Student: The target is a bAvd-like domain-containing protein from Campylobacterales, possibly just one domain of it.

Target sequence: MNNENLVIIEKYETFINYTYPMLQNIPRRHGVLKQKIIEIVFTQQELFYKALKSNQKSKLYEADAGLAAIRFYLRFLSNSKAKIMSKKQHQTAEMILAQVGGILNSWIKGK

Starting nanobody, numbered sequentially along the chain: QVQLQESGGGLVQAGGSLRLSCAASGNLESLLLVGWYRQAPGKEREFVAAIATRGVTFYADSVKGRFTISRDNAKNTVYLQMNSLKPEDTAVYYCASPDDEYWGQGTQVTVSS

Structure prediction before any mutation:
């Protein structure tokens, strides 16, 4: 396995580990949103594995679209009145995703 | 609760190198991420680099290739090796866990042209 391929998986794993406790703290009154966000966050790792196992560029674009959805939800959580994610936590989560996205973008451009 | 203390700042010429230290008062491994942040006068605090418990590293684009973050669990310390320093790297540097609500006093890095 390419060392760079392992790097994207490890960086995204760090994202899951960092954000999951915050997602668990989403109030029960927002349970539908909580379930949807958690599902999207975990599904993203599958999208990366599918992109790594496939020669199809479409799998890379699917993974990229998944990252965009996750970035939207992070901003939503950071801006919500419930303050589920602090400004520092949001900046950290975005920094992790930016580096994951940078690796993916280089793959899209190089394939 | 793990306390983090910065040290190692100073005055250096452009192109030079400096190593910052972030010493933990408790078990460093209990922190998922430890990071370096910096704040220049009149600017917002910005992310510089971070390292996870399992050694995965993260860098801001502005420092990638010039700075290296590392950890030494035996010494309970995180390091930031800063090479090819530029005047725009001048700032107070802080180490912190992203979950920590408090910032220390930081360590001043000044890069002269």
């Amino acid at each position: 396995m390419n060392n760079e391929n392992l790097v994207i998986i490890e960086k995204y794993e760090t994202f899951i580990n960092y954000t999951y406790p915050m997602l668990q703290n989403i109030p029960r009154r927002h349970g539908v949103l909580k379930q949807k966000i958690i599902e999207i966050v975990f599904t993203q790792q599958e999208l990366f594995y599918k992109a790594l196992k496939s020669n199809q560029k479409s799998k890379l674009y699917e993974a990229d679209a998944g990252l965009a959805a996750i970035r939207f939800y992070l901003r939503f959580l950071s801006n919500s009145k419930a303050k589920i994610m602090s400004k520092k936590q949001h900046q950290t989560a975005e920094m992790i995703l930016a580096q994951v996205g940078g690796i993916l973008n280089s793959w899209i451009k190089g394939k | 609760q793990v306390q983090l203390q910065e040290s190692g700042g100073g005055l250096v010429q452009a192109g030079g190198s400096l190593r910052l230290s972030c010493a933990a008062s408790g078990n460093l491994e209990s922190l998922l991420l430890v990071g370096w942040y910096r704040q220049a006068p009149g600017k917002e605090r910005e992310f510089v680099a971070a390292i996870a418990t399992r050694g995965v590293t993260f860098y801001a684009d502005s420092v990638k290739g010039r700075f290296t973050i590392s950890r030494d669990n035996a010494k309970n310390t995180v390091y930031l090796q800063m090479n090819s320093l530029k005047p725009e790297d001048t700032a107070v540097y802080y180490c912190a866990s992203p979950d920590d609500e408090y910032w220390g006093q930081g360590t001043q890095v000044t890069v002269s042209s």

Where is the site?

Tutor: On a mostly helical surface, spanning target residues Glu10 to Tyr18 and Ser86 to Gln99. Every structure and outcome here comes from prediction, with nothing measured in a lab.

Student: The first variant has L33F, P98I and E101T. Binder Leu33 in CDR1 rests on target Thr14 and Tyr18; in CDR3, Pro98 meets target Tyr18 and Thr92, and Glu101 grazes target Lys88. Do these swaps reduce binding?

Tutor: Yes, predicted binding falls sharply, and no reliable pose emerges. Added bulk or a reshaped CDR3 might be responsible, but the swaps can't be separated.

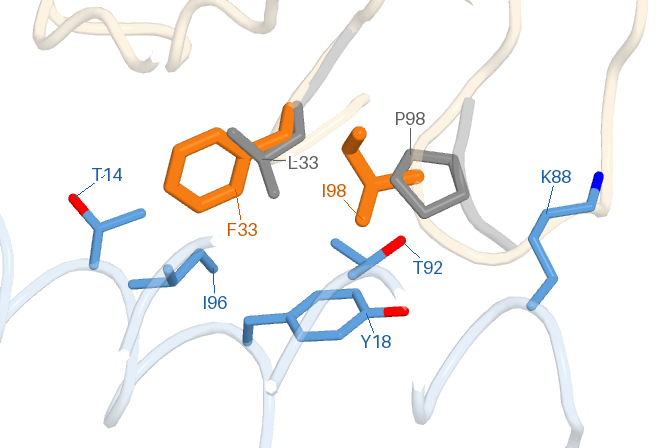
P98I and L33F overlaid on the earlier pose near target Thr14, Tyr18 and Thr92, with old side chains gray, new ones orange and target residues blue. The close-ups each come from a single predicted structure, whose polar contacts are dashed; the text follows the consensus of the predictions, so the two can differ.

Student: Next, A52I and V56Q in CDR2. Ala52 brushes target Thr14, and Val56 lies against target Lys11. I only have budget for improvements. Does this qualify?

Tutor: It doesn't; predicted binding plunges, and the placement is uncertain. Isoleucine may crowd a tight spot, or glutamine may suit lysine's hydrocarbon stem poorly.

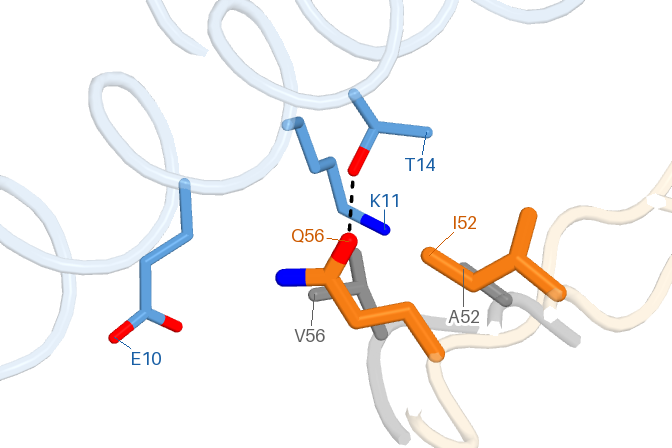
V56Q and A52I beside target Glu10, Lys11 and Thr14.

Student: In CDR2, Phe58 nestles among target Lys11, Thr14, Met95, Ile96 and Gln99, while Tyr59 makes a backbone hydrogen bond with that glutamine. Are F58Q and Y59R harmful or helpful?

Tutor: Very harmful in the prediction, which finds no dependable pose. Losing a ring from that largely greasy pocket is a plausible cause.

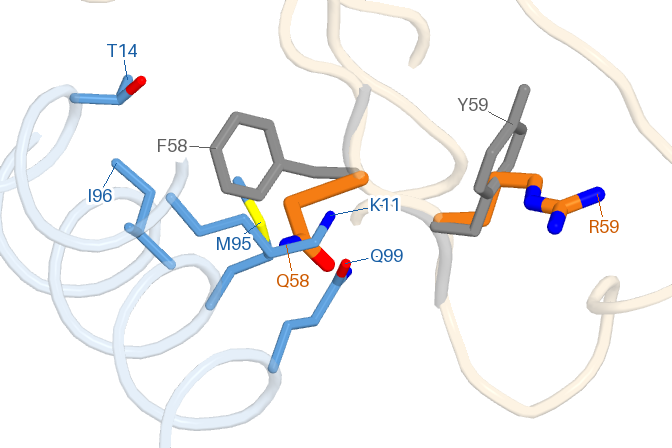
F58Q and Y59R overlaid on the earlier pose near target Lys11, Met95, Ile96 and Gln99.

Student: Do F58W and P98L cost us anything? Phe58 fills that pocket, and Pro98 touches target Tyr18 and Thr92.

Tutor: No, predicted binding gains, making this the baseline. Trp58 keeps the pocket contacts and hydrogen-bonds to target Ile96's backbone, while Leu98 retains only Thr92. Binder Leu33 moves from target Tyr18 to Ile96, and Asp100 loses its backbone bond with target Lys88. Either swap could explain the gain.

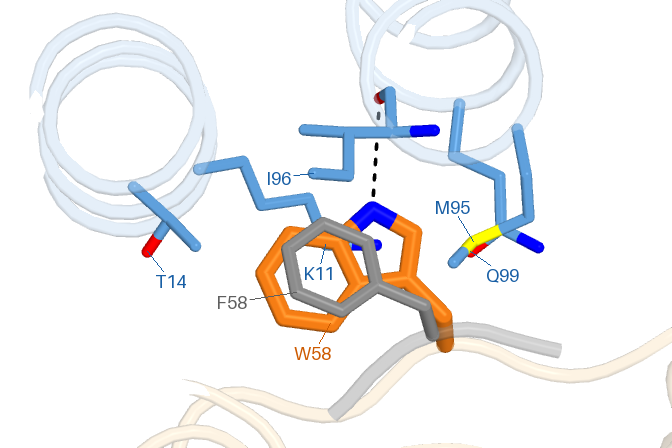
F58W among target Lys11, Thr14, Met95, Ile96 and Gln99.

Student: Now L32R, L33A and D99N. Leu32 covers target Thr14, Asn17 and Tyr18, Leu33 touches target Ile96, and Asp99 leans on target Tyr18. Keep it or drop it?

Tutor: Drop it; predicted binding suffers badly, with no trustworthy pose. Removing both leucines probably strips CDR1 of its nonpolar packing.

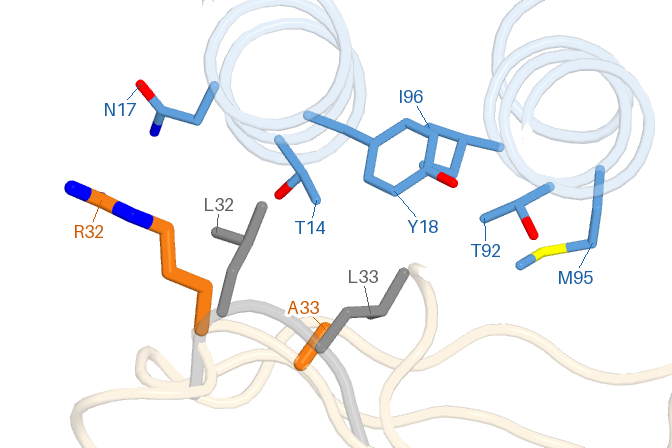
L32R and L33A overlaid on the earlier pose near target Thr14, Asn17, Tyr18 and Ile96.

Student: Do T53R, W58F and E101D reduce binding? Thr53 in CDR2 has no lasting contact, Trp58 occupies the pocket, and Glu101 lies against target Lys88.

Tutor: No, predicted binding increases, and all three join the baseline. Arg53 finds no steady partner, Phe58 keeps the packing without tryptophan's hydrogen bond, and Asp101 skims target Ser86 and Lys88. Binder Leu33 leaves target Ile96, but backbone bonds form from Ser97 and Asp100 to target Lys88, and from Leu98 to target Tyr18. A better-seated CDR3 may be the reason.

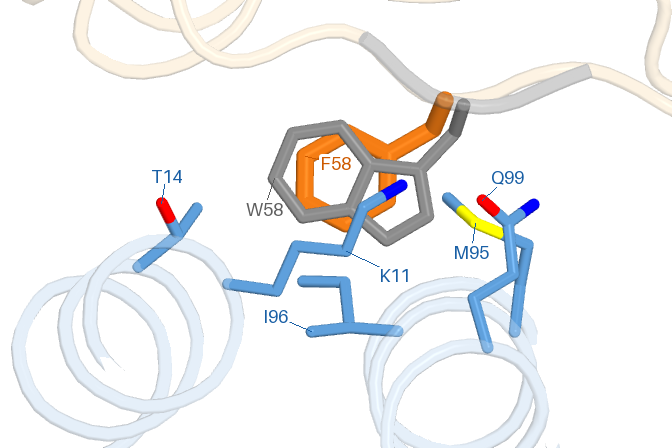
W58F among target Lys11, Thr14, Met95, Ile96 and Gln99.

Student: Does a variant with A52P, F58Y and S97F earn a place in my budget? Ala52 grazes target Thr14, Phe58 is in the pocket, and Ser97 has that backbone bond with target Lys88.

Tutor: It doesn't; computed binding drops steeply, and the pose is unresolved. Proline could distort CDR2, tyrosine could bury an unpaired hydroxyl, or Phe97 could crowd CDR3.

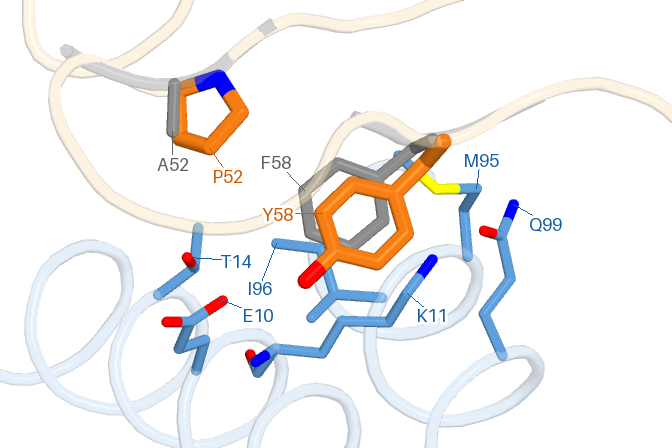
F58Y and A52P overlaid on the earlier pose near target Lys11, Thr14, Met95 and Ile96.

Student: Arg54 in CDR2 forms a salt bridge with target Glu13. Asp99 touches target Tyr18 and has a backbone bond with target Gln89. Are R54S and D99L harmful or helpful?

Tutor: Harmful, by the prediction. Ser54 loses the bridge, and Leu99 keeps only Tyr18. Binder Ser97 and Asp100 also release target Lys88, so lost polar contacts likely explain it.

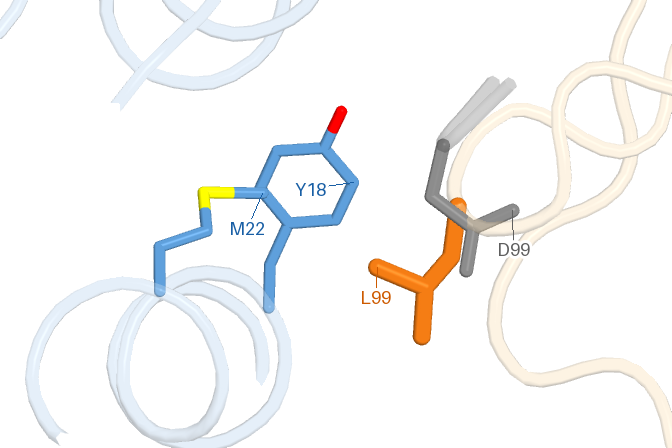
D99L beside target Tyr18 and Met22.

Student: Do L98K, D99G and D101E cost anything? Leu98 has its backbone bond with target Tyr18 and rests on Thr92, Asp99 engages target Tyr18 and Gln89, and Asp101 skims target Ser86 and Lys88.

Tutor: Yes, much predicted binding is lost, and no convincing pose remains. Lysine brings positive charge near target Lys88, and glycine may loosen the loop.

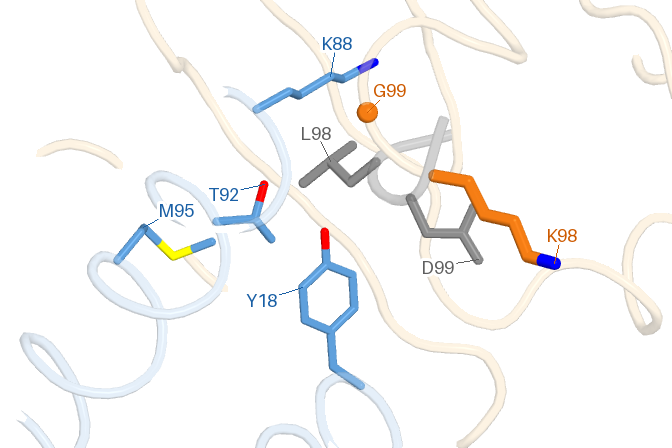
L98K and D99G overlaid on the earlier pose near target Tyr18, Lys88 and Thr92.

Student: In CDR1, Leu31 has no steady partner, and Leu32 touches target Asn17 and Tyr18. Would you keep L31I with L32F or drop them?

Tutor: Keep them; predicted binding improves, giving a new baseline. Phe32 reaches target Thr14 as well, though binder Asp99 leaves target Tyr18. The broad ring probably covers this helix better, but Ile31, still without a partner, could help indirectly.

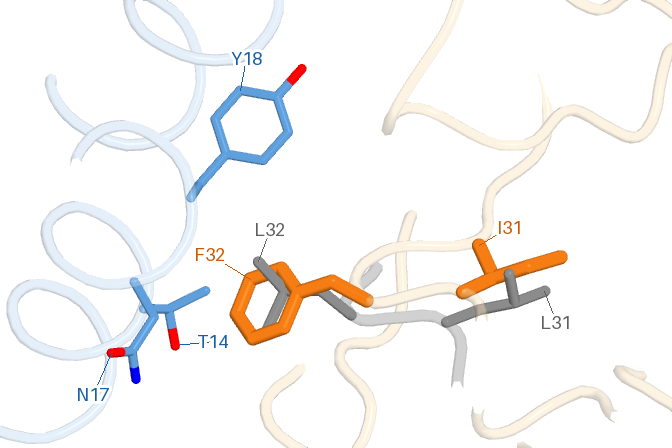
L32F and L31I near target Thr14, Asn17 and Tyr18.

Student: Do D99N, D100N and Y102I reduce binding? All three CDR3 residues make backbone bonds, Asp99 with target Gln89 and the others with target Lys88.

Tutor: Yes, heavily, in the prediction. Asn99 only brushes target Tyr18, while Asn100 and Ile102 hold nothing steadily. Binder Ser97 and Trp103 lose target Lys88, and Asp101 loses a hydrogen bond to target Ser86. Perhaps the negative charges drew the loop toward that lysine, or the old side chains maintained its shape.

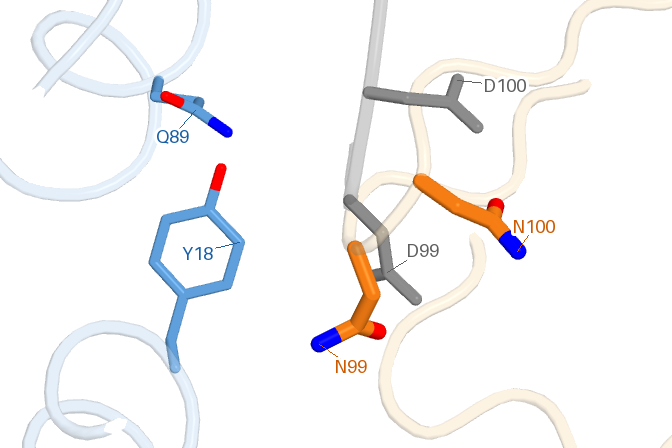
D99N and D100N near target Tyr18 and Gln89.

Student: Tyr59 has its backbone bond with target Gln99, and Leu98 engages target Tyr18 and Thr92. Do Y59N and L98N qualify for my budget?

Tutor: They don't; predicted binding goes far down. Asn59 preserves its bond. Asn98 touches Tyr18 but loses both the hydrogen bond and Thr92, suggesting that this spot prefers a nonpolar side chain.

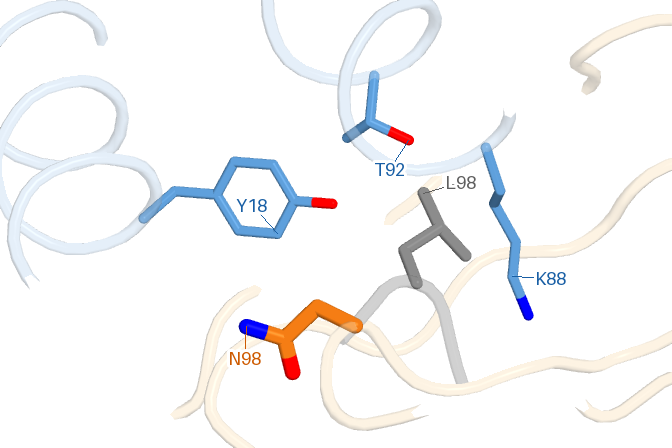
L98N near target Tyr18, Lys88 and Thr92.

Student: Are F58L, L98S and Y102F harmful or helpful? Phe58 fills the pocket, Leu98 spans target Tyr18 and Thr92, and Tyr102 bonds with target Lys88.

Tutor: Strongly harmful, as modelled. Leu58 reaches only target Lys11 and Gln99, Ser98 merely touches Tyr18, and Phe102 just grazes Lys88. Binder Leu33 also loses target Tyr18, and Asp99 loses target Gln89. The smaller side chains at 58 and 98 probably leave gaps.

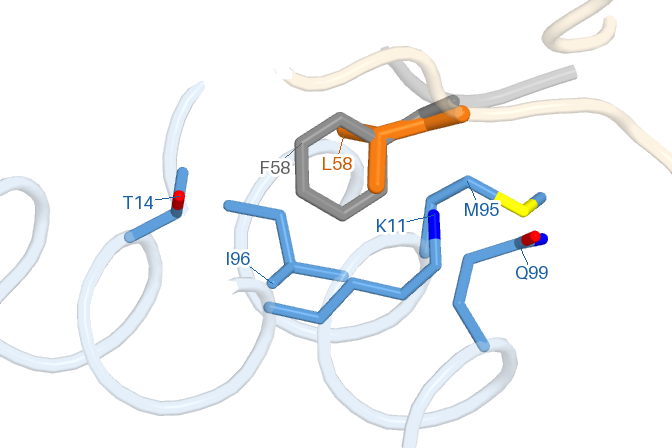
F58L among target Lys11, Thr14, Met95, Ile96 and Gln99.

Student: Do V56Y and F58N cost anything? Val56 sits against target Glu10 and Lys11, beside Phe58's pocket.

Tutor: Yes, the predicted loss is large, with no settled pose. Asparagine is likely too small and polar for the pocket, and tyrosine may crowd the helix.

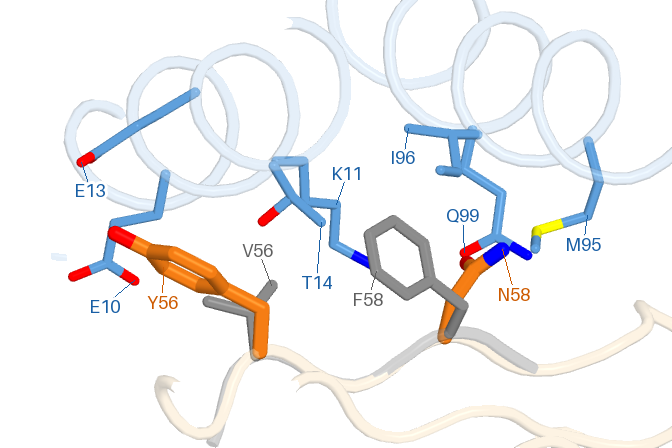
F58N and V56Y overlaid on the earlier pose near target Glu10, Lys11, Met95 and Ile96.

Student: Thr57 makes a backbone bond with target Lys11, next to Phe58 in its pocket. Keep or drop T57W with F58Q?

Tutor: Drop it; predicted binding suffers greatly, and the docking is unclear. Glutamine at 58 is again a suspect, though it never appears alone.

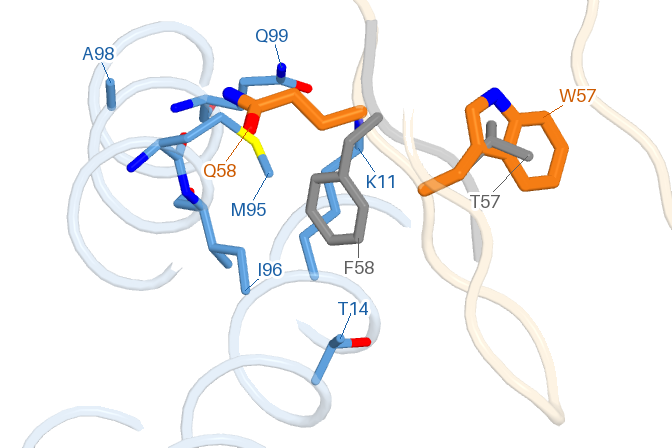
F58Q and T57W overlaid on the earlier pose near target Lys11, Met95, Ile96 and Gln99.

Student: Do L33F, V56I and T57D reduce binding? Leu33 touches target Tyr18, Val56 meets target Glu10 and Lys11, and Thr57 bonds with that lysine.

Tutor: Yes, predicted binding declines. Phe33 adds target Thr14, Thr92 and Ile96, while Ile56 and Asp57 preserve the old contacts, so the contacts don't explain the decline.

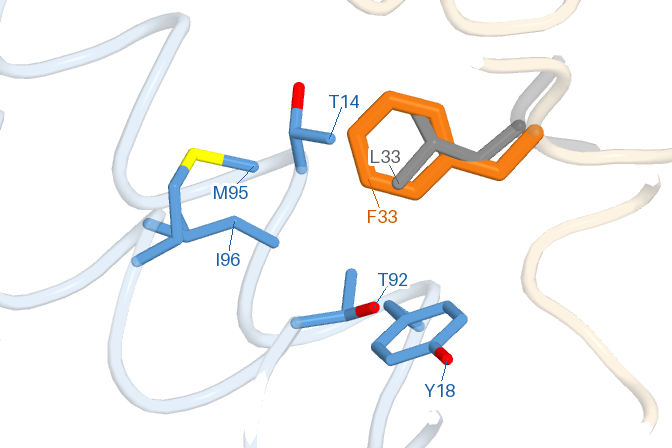
L33F among target Thr14, Tyr18, Thr92, Met95 and Ile96.

Student: Which design is best overall?

Tutor: The baseline carrying L31I, L32F, T53R, P98L and E101D. Its predicted binding is far better than the start's, with a confidently modelled interface.

Final sequence: QVQLQESGGGLVQAGGSLRLSCAASGNLESIFLVGWYRQAPGKEREFVAAIARRGVTFYADSVKGRFTISRDNAKNTVYLQMNSLKPEDTAVYYCASLDDDYWGQGTQVTVSS

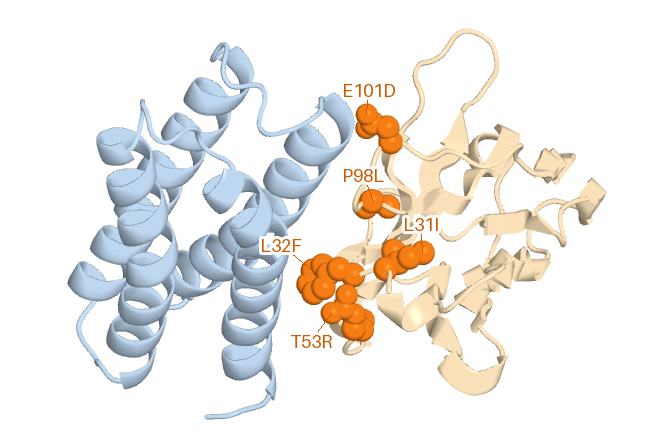
The final complex, with the target pale blue, the binder pale orange and side chains that differ from the start as orange spheres.

Student: So what does this target want?

Tutor: The predictions favor phenylalanine, or possibly tryptophan, at binder position 58, in the pocket by target Met95 and Ile96, with framework Phe47 also against Met95. They favor nonpolar packing from Phe32 and Leu33 on target Tyr18, Val56 on target Glu10 and Lys11, and Leu98 on target Thr92.

Backbone bonds carry much of the rest: binder Thr57 with target Lys11, Tyr59 with target Gln99, and a CDR3 bearing aspartates at 99 to 101 that lies along target Ser86, Lys88 and Gln89.

They argue against smaller or more polar replacements at 58, polar ones at 98, removing those aspartates, and adding bulk just to gain contacts. Since the swaps always come in groups, each single-position preference remains an inference.